# Designing a nanobody against a Nocardioides thioesterase

The target is a thioesterase from an unclassified Nocardioides, or possibly one domain of it.

Target sequence: MADLPERLAAIFADPPCAASLSTRVLDTRLRVAEPDATADAAHFSLELPQEAFGATGTAESYYLFLAASKALSGHVWAMYGDPGSEIESSMSLFSSVREPGTLTLTTEVLKKGRTIAFFRVTIQQNRKVIAECRSTRVFQA

The site combines helices near the N-terminus, a stretch running from a helix into a loop, and neighbouring strands and loops toward the C-terminus. The binder is a nanobody of 115 residues.

Starting design: QVQLQESGGGLVQPGGSLRLSCAASGSISDFNSLGWYRQPPGKQREWVATINRRGSTLYADSVKGRFAISRDNAKNTVYLQMNDLKPEDTAVYYCNAITLQGESWGQGTQVTVSS

Structure prediction before any mutation:
């Protein structure tokens, strides 16, 4: 686990891995952030591009969900060498995002079983929680 | 309680090659990932390479293009092919295996790159 930050950085820096984690819109905008990743949590910044905003002037929930999914998959890959198979996910959006800018994401391990684990991703803007995602993933024995 | 045993270390001249092996006492297909770490003299252990059960690989920048990790599930063995070795590759090399429950480590094998 001491080398987890290095593995996470390699995942987001490697061109094939980066391409598999995001579209062109998110390719350069989701970055590993401090504090350094641990087996319990990892931290990311997301710069929302103008393309993330819909006709109502608010960020589309699917951009936020994609960013959360990519961040979690990177953290999980760094911990276990495999992003797992996601069997459930959900997002609650508590506030609208109306301006381009930087969001922070925190990925967390909630519980680990033998082959199944439960995760959360928290999205914040200016230290205010704007969304929470849950993900359940299965790992082959 | 899978046990891991490294072999294949030794003394080699700069520019040379070595192949490390890591034999497991149980099936390596039970692990999410397998990897190699190294501890240079007087330094902390550092990550070298990882291979997952699907065959995807990831390398530290310092070895990319020179080292190749592979696995043979039938032999319960993971390998590290080390090419174009440099004096800074001198270290004890450790194999590890990762599950959701934790990590297992080998005892290490010494690699020395010296004229």
């Amino acid at each position: 686990m001491a080398d987890l930050p290095e593995r996470l950085a390699a995942i987001f820096a490697d061109p094939p891995c980066a391409a598999s984690l995001s579209t062109r819109v998110l390719d350069t905008r989701l970055r590993v952030a401090e504090p350094d990743a641990t087996a319990d949590a990892a931290h990311f910044s997301l710069e929302l591009p103008q393309e993330a905003f819909g006709a109502t002037g608010t960020a589309e929930s699917y951009y936020l969900f994609l960013a959360a999914s990519k961040a979690l998959s990177g953290h999980v890959w760094a911990m276990y060498g495999d992003p797992g198979s996601e069997i459930e996910s959900s997002m609650s959006l508590f506030s609208s995002v109306r301006e381009p800018g930087t969001l922070t994401l925190t990925t967390e391990v909630l519980k680990k079983g033998r082959t199944i684990a439960f995760f959360r991703v928290t999205i914040q803007q200016n230290r205010k929680v704007i969304a929470e995602c849950r993900s359940t993933r299965v790992f082959q024995a | 309680q899978v046990q891991l045993q490294e072999s294949g270390g030794g003394l080699v001249q700069p520019g040379g090659s070595l192949r490390l092996s890591c034999a497991a006492s149980g099936s390596i297909s039970d692990f999410n990932s397998l990897g190699w770490y190294r501890q240079p003299p007087g330094k902390q252990r550092e990550w070298v390479a990882t291979i997952n059960r699907r065959g995807s690989t990831l390398y530290a920048d310092s070895v990319k293009g020179r080292f190749a990790i592979s696995r043979d599930n039938a032999k319960n063995t993971v390998y590290l092919q080390m090419n174009d070795l440099k004096p800074e590759d001198t270290a004890v090399y450790y194999c590890n295996a990762i599950t959701l429950q934790g990590e297992s480590w080998g005892q290490g094998t010494q690699v020395t790159v010296s004229s």

Both chains are numbered sequentially, without an antibody scheme. Initially, the binder's framework W47 lies against target D3, E6, R7 and A10, its CDR1 meets Y80, and its CDR2 reaches W77, G81 and D82. CDR3 extends toward K112, T115 and F139.

All structures and binding effects here are computed, not measured. Substitutions are always in the binder, and the residues they contact are the target's.

## Candidate 1: L58N + Q101R

L58, in CDR2, rests against A10, I11 and W77, while Q101, in CDR3, hydrogen-bonds to the G113 backbone. The pair presumably makes binding far inferior to that of the starting design. No reliable complex emerges. A polar amide may suit that nonpolar patch poorly, but either substitution could be responsible.

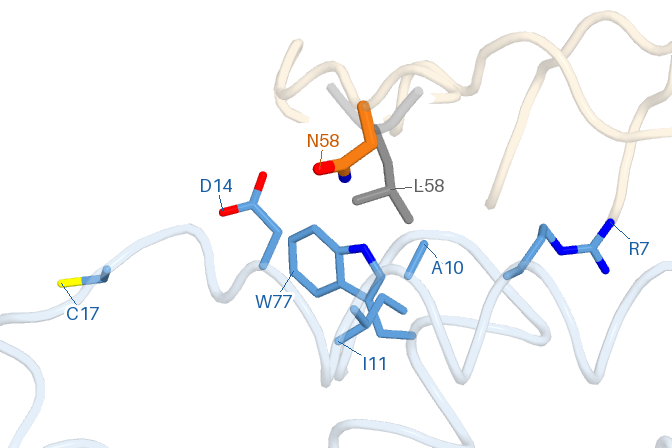
L58N near target A10, I11 and W77, with the old side chain gray, the new one orange and target residues blue. In every panel, a dashed line is a polar contact in that particular model; the text goes by what most predictions agree on, which may be fewer bonds.

## Candidate 2: L58A + L100A

L58 covers the same patch, while CDR3's L100 touches Y80, T115 and F139 and makes a backbone hydrogen bond to K112. In silico, affinity declines steeply, and the binder's placement is uncertain. Trimming both leucines probably removes too much buried nonpolar surface.

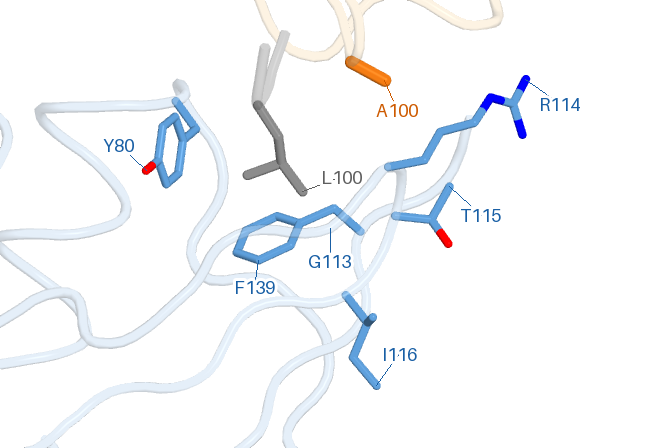
L100A laid onto the earlier pose, near target Y80, T115 and F139.

## Candidate 3: N32L

N32, in CDR1, leans on Y80. The variant's predicted binding is judged better, making it the best design so far. L32 touches both Y80 and F139, binder S33 gains a hydrogen bond to the Y80 backbone, and binder R53 gains contact with A141. Leucine likely suits these aromatic rings better than an amide does.

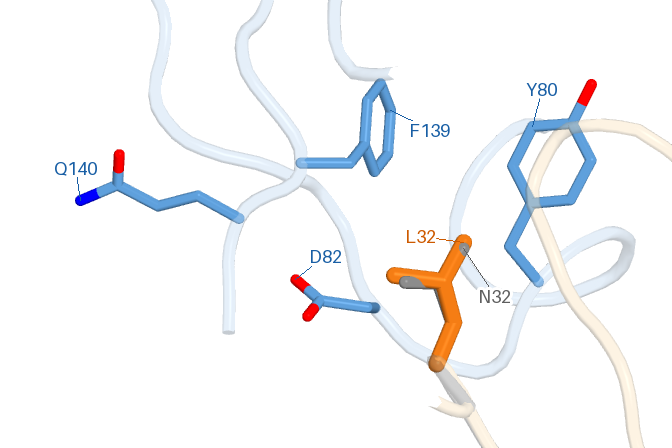
N32L beside target Y80, D82 and F139.

## Candidate 4: L100F

L100 now contacts Y80, T115, A117 and F139 and keeps its bond to K112. Put simply, L100F is expected to make the binder stick far less tightly. No dependable pose is found, so perhaps this version of the loop cannot position the larger ring.

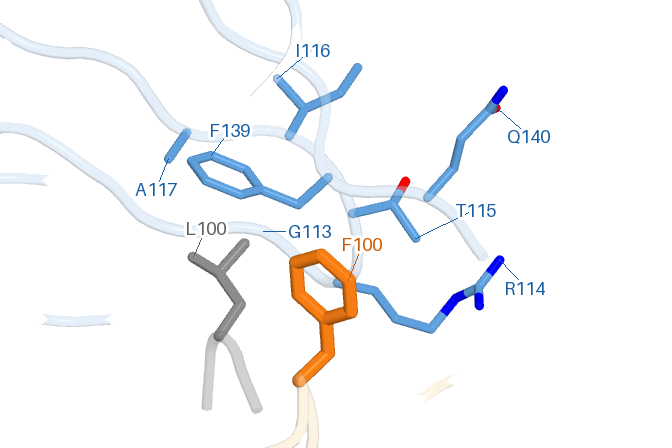
L100F laid onto the earlier pose, near target T115, A117 and F139.

## Candidate 5: S56T + L100F

S56, in CDR2, grazes W77, and L100 sits as before. The pair is predicted to be highly detrimental to binding. The complex is again unresolved, and L100F alone was enough to cause that.

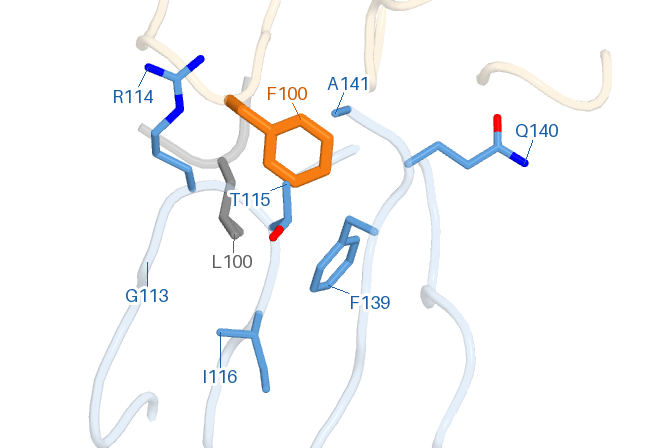
L100F near target R114, T115 and F139.

## Candidate 6: S56T

Here only S56, at the edge of W77, changes. Carrying S56T, the binder probably binds about as well as the best design so far, which stays. T56 meets W77 more fully and binder K64 gains a salt bridge to D14, with no clear net benefit.

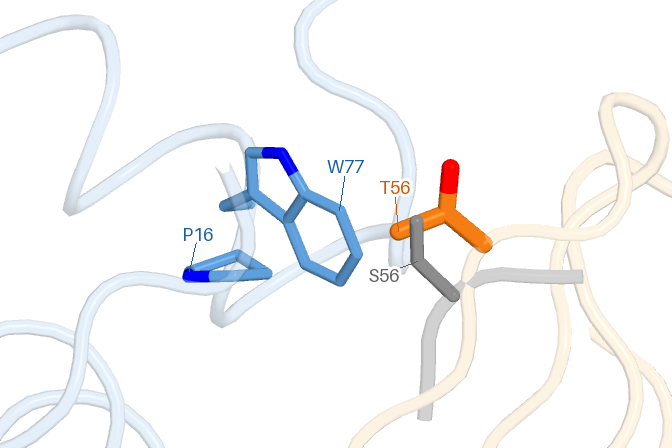
S56T near target P16 and W77.

## Candidate 7: D30S + I98M

D30, in CDR1, has no steady contact, while I98, in CDR3, lies against Y80. The pair presumably makes binding superior to that of the best design so far, and both substitutions are kept. S30 still has no steady partner, M98 still meets Y80, and binder R53 loses A141. These contacts do not explain the gain or assign it to either change.

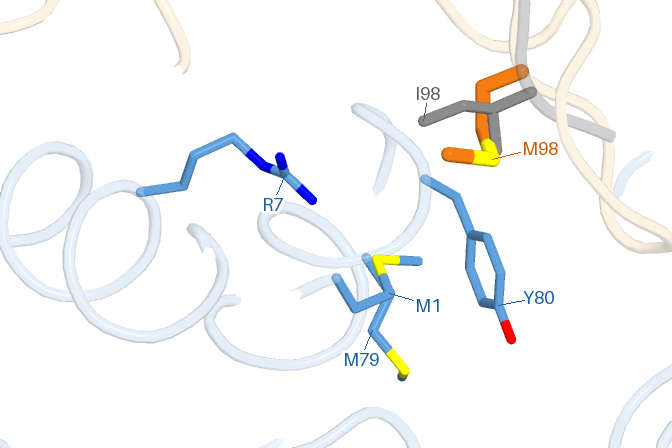
I98M near target R7, M79 and Y80.

## Candidate 8: Y59F + T99S

Y59, in CDR2, only brushes A10, as CDR3's T99 does Y80. Computed affinity is on par with the best design so far, so neither is kept. Both contacts remain marginal, suggesting that the lost hydroxyl and methyl groups contribute little.

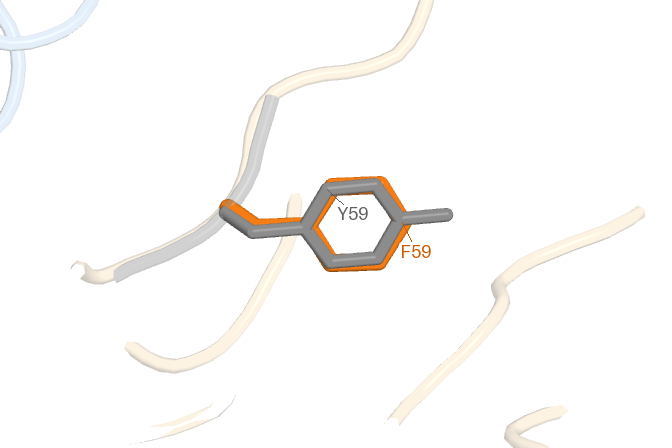
Y59F, with no target residue close enough to draw.

## Candidate 9: S56R + L100V

S56 skims W77, while L100 nestles among Y80, K112, T115, A117 and F139. Predicted binding is judged far worse. R56 lies against W77, but V100 reaches only T115 and A141. The hydrogen bonds from binder N52 to G81 and from Q101 to G113 disappear. Valine may be too short for this pocket, though arginine could share the blame.

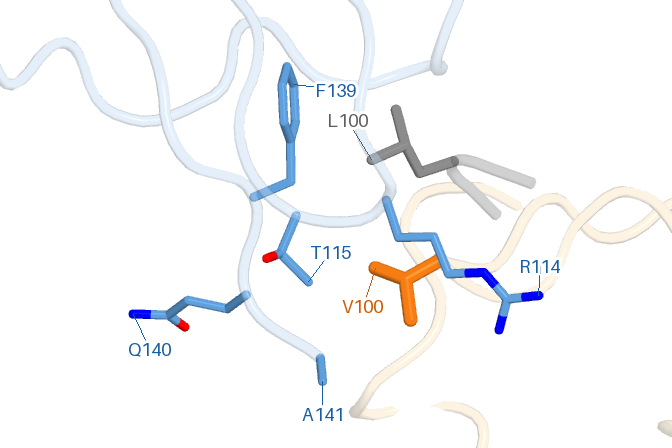
L100V near target T115, F139 and A141, with the old binder laid onto the new pose.

## Candidate 10: L32P + Q101N

L32 spans Y80 and F139, and Q101 bonds to the G113 backbone. The variant is expected to stick much less tightly. P32 trades both rings for D82, while N101 contacts R114 and bonds to its backbone. Binder S33 and N52 lose their bonds to Y80 and G81. Proline may distort CDR1, but its effect is not isolated.

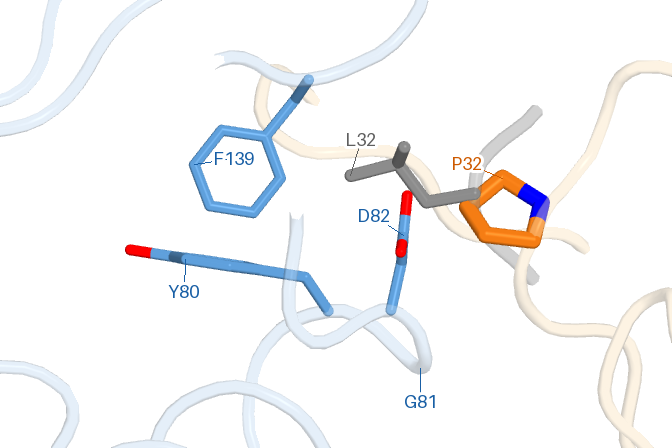
L32P near target Y80, D82 and F139.

## Candidate 11: T99G + L100F

T99 makes glancing contact with Y80, and L100 occupies its pocket between Y80, K112 and F139. The pair is predicted to benefit binding and becomes the best design so far. F100 keeps the leucine's contacts and adds R114 and I116, while binder Q101 gains a bond to the R114 backbone.

Why does a previously unfavorable ring now fit? Glycine plausibly frees the loop to seat it. However, D30S + I98M has also entered since the earlier attempts, so glycine cannot take sole credit.

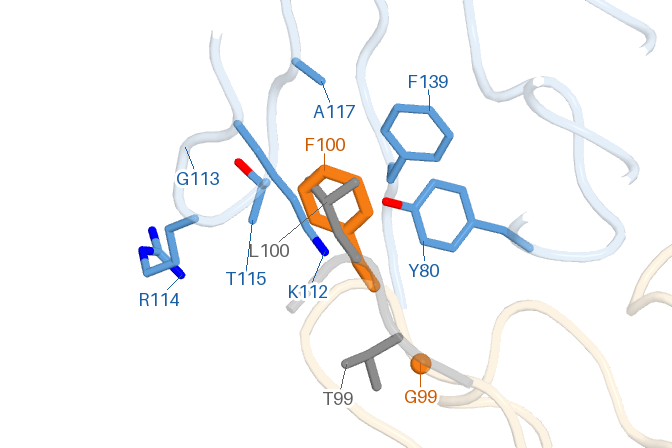
T99G + L100F near target Y80, K112, R114, T115 and F139.

## Candidate 12: S56T

S56 still only grazes W77 in the updated design. Carrying S56T, this binder is probably weaker than the best design so far. T56 again meets W77, but binder R53 loses the salt bridge it now makes with D82. The same substitution was neutral earlier, so its cost seems to depend on the surrounding sequence.

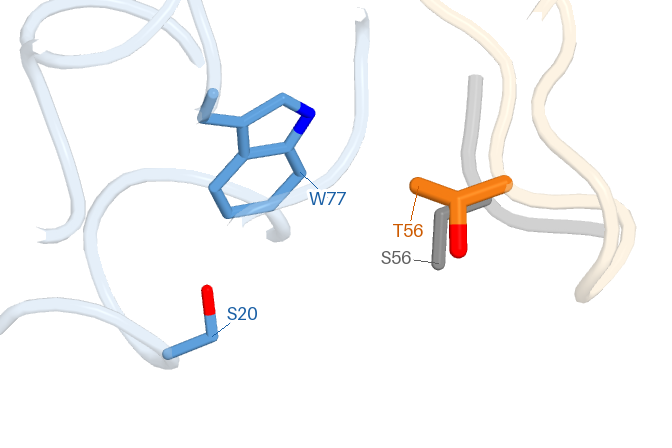
S56T near target S20 and W77.

## Candidate 13: S33D

S33, in CDR1, bonds to the Y80 backbone and sits against G81. S33D presumably makes binding far inferior, and no trustworthy pose results. Serine's hydroxyl can donate a hydrogen bond to a backbone carbonyl, whereas a charged aspartate cannot and is costly to bury.

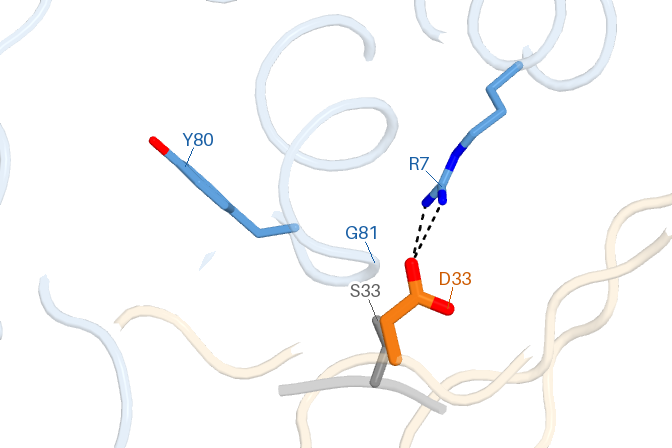
S33D near target R7, Y80 and G81.

## Candidate 14: S56P

S56 has only its light contact with W77. In silico, affinity falls sharply with proline there. P56 presses against W77, but binder T50 loses that ring, L32 loses F139, and S33 loses its bond to Y80. A constrained CDR2 backbone may shift the whole binder.

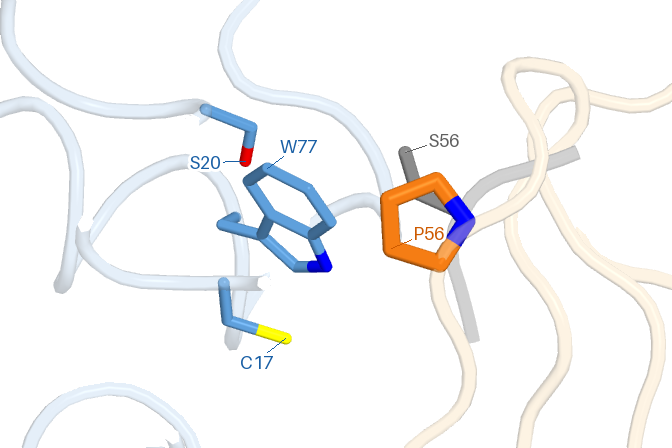
S56P near target C17, S20 and W77.

## Candidate 15: R53S + S56Q

R53, in CDR2, forms a salt bridge with D82, and S56 borders W77. Predicted binding is judged worse. S53 scarcely reaches D82, and Q56 lies against W77. Binder N52 and R54 gain contacts with D82, and R54 bonds to the G84 backbone, but L32 loses D82 and T50 loses W77. The missing charge pair is a plausible cost, though position 56 may contribute.

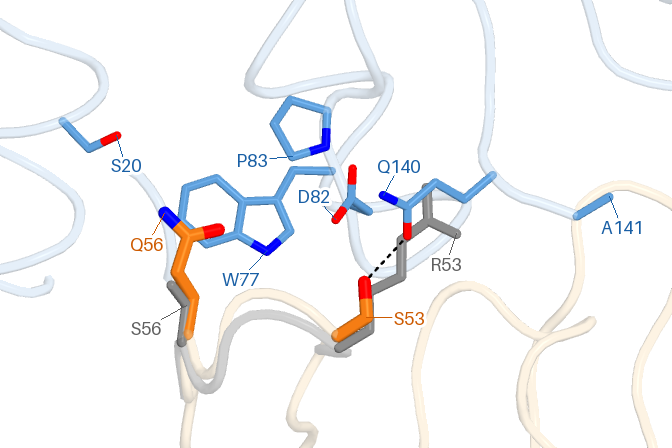
R53S + S56Q near target W77, D82 and P83.

## Candidate 16: L32F + S56P

L32 touches Y80, D82 and F139, while S56 skims W77. The pair is expected to loosen binding greatly, and the model cannot place the binder with confidence. Since S56P alone was strongly unfavorable, this says little about phenylalanine at 32.

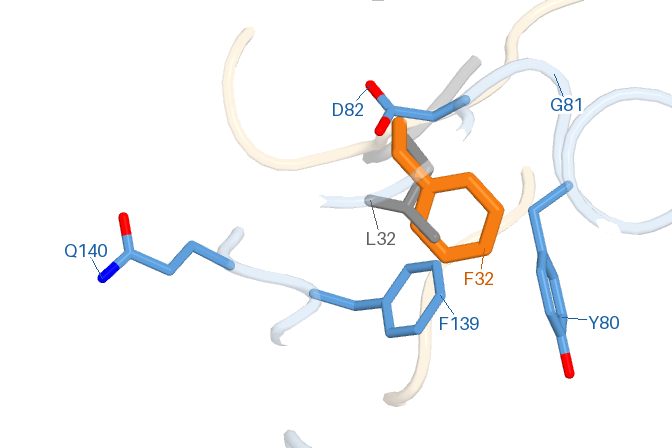
L32F laid onto the earlier pose, near target Y80, D82 and F139.

## Candidate 17: L32Q

This time L32, lying against Y80, D82 and F139, changes alone. L32Q is predicted to be very detrimental to binding. Q32 leaves both rings, contacts G81 and D82, and bonds to the Q140 backbone. Binder N52 gains W77, but the R53 salt bridge and the Q101 bond to G113 vanish. As with the original asparagine, an amide seems a poorer match here than leucine.

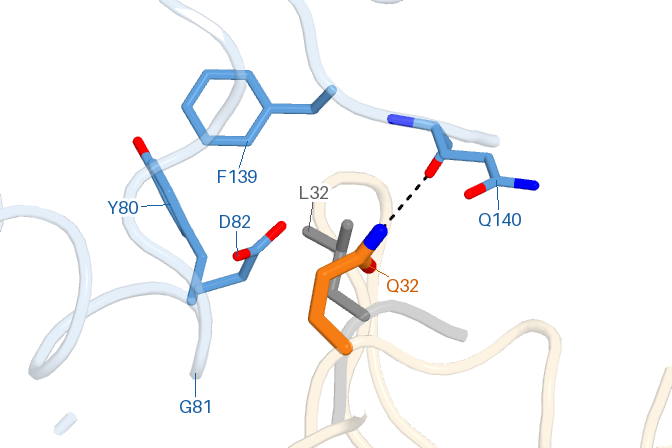
L32Q near target Y80, D82, F139 and Q140.

## Candidate 18: S30Y + G99N

S30 just brushes A141, and G99 just brushes Y80. Carrying this pair, the binder is probably far weaker. Y30 adds no firm contact, and N99 has no steady partner. Binder L32 loses F139, and S33 loses both Y80 and G81. A side chain at 99 may hinder the seating of F100, or tyrosine may disturb CDR1.

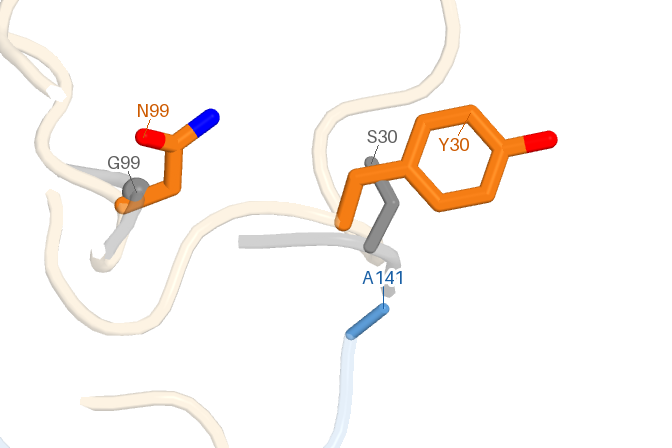
S30Y + G99N, with target A141 nearby.

## The final design

The overall best is candidate 11, which carries D30S + N32L + I98M + T99G + L100F. Its predicted binding is far better than the starting design's, and its interface is modelled with confidence.

Final sequence: QVQLQESGGGLVQPGGSLRLSCAASGSISSFLSLGWYRQPPGKQREWVATINRRGSTLYADSVKGRFAISRDNAKNTVYLQMNDLKPEDTAVYYCNAMGFQGESWGQGTQVTVSS

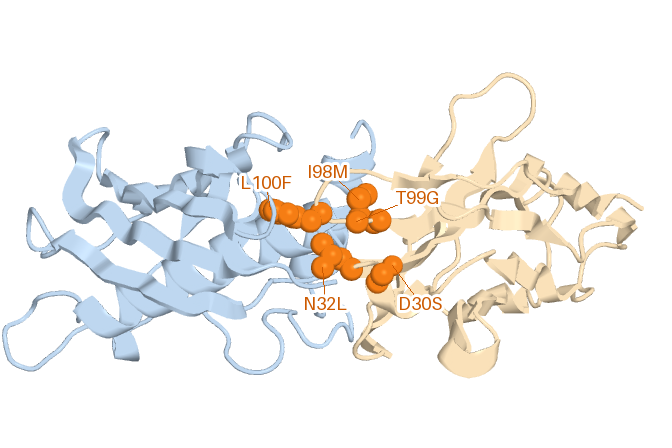
The final complex, with the target pale blue, the binder pale orange and the substituted side chains as orange spheres.

## What this target wants

The predictions favor nonpolar side chains around target Y80 and F139: leucine at binder position 32, methionine at 98 and phenylalanine at 100. That phenylalanine is favored only in the design that also has G99, M98 and S30. Binder L58 and W47 cover the helical face around R7 and A10, with L58 and T50 meeting W77.

Polar contacts complete the modelled interface. Binder S33, N52 and Q101 bond to the target backbone at Y80, G81 and G113 to R114, respectively. Y37 bonds to R7, and the arginines at 53 and 54 pair with D82.

The predictions disfavor amides at 32, aspartate at 33 and proline at 56, where no replacement improves on serine despite added contact with W77. Shrinking 100, replacing L58 and removing the charge at 53 also look unfavorable, although each was tested only alongside another substitution.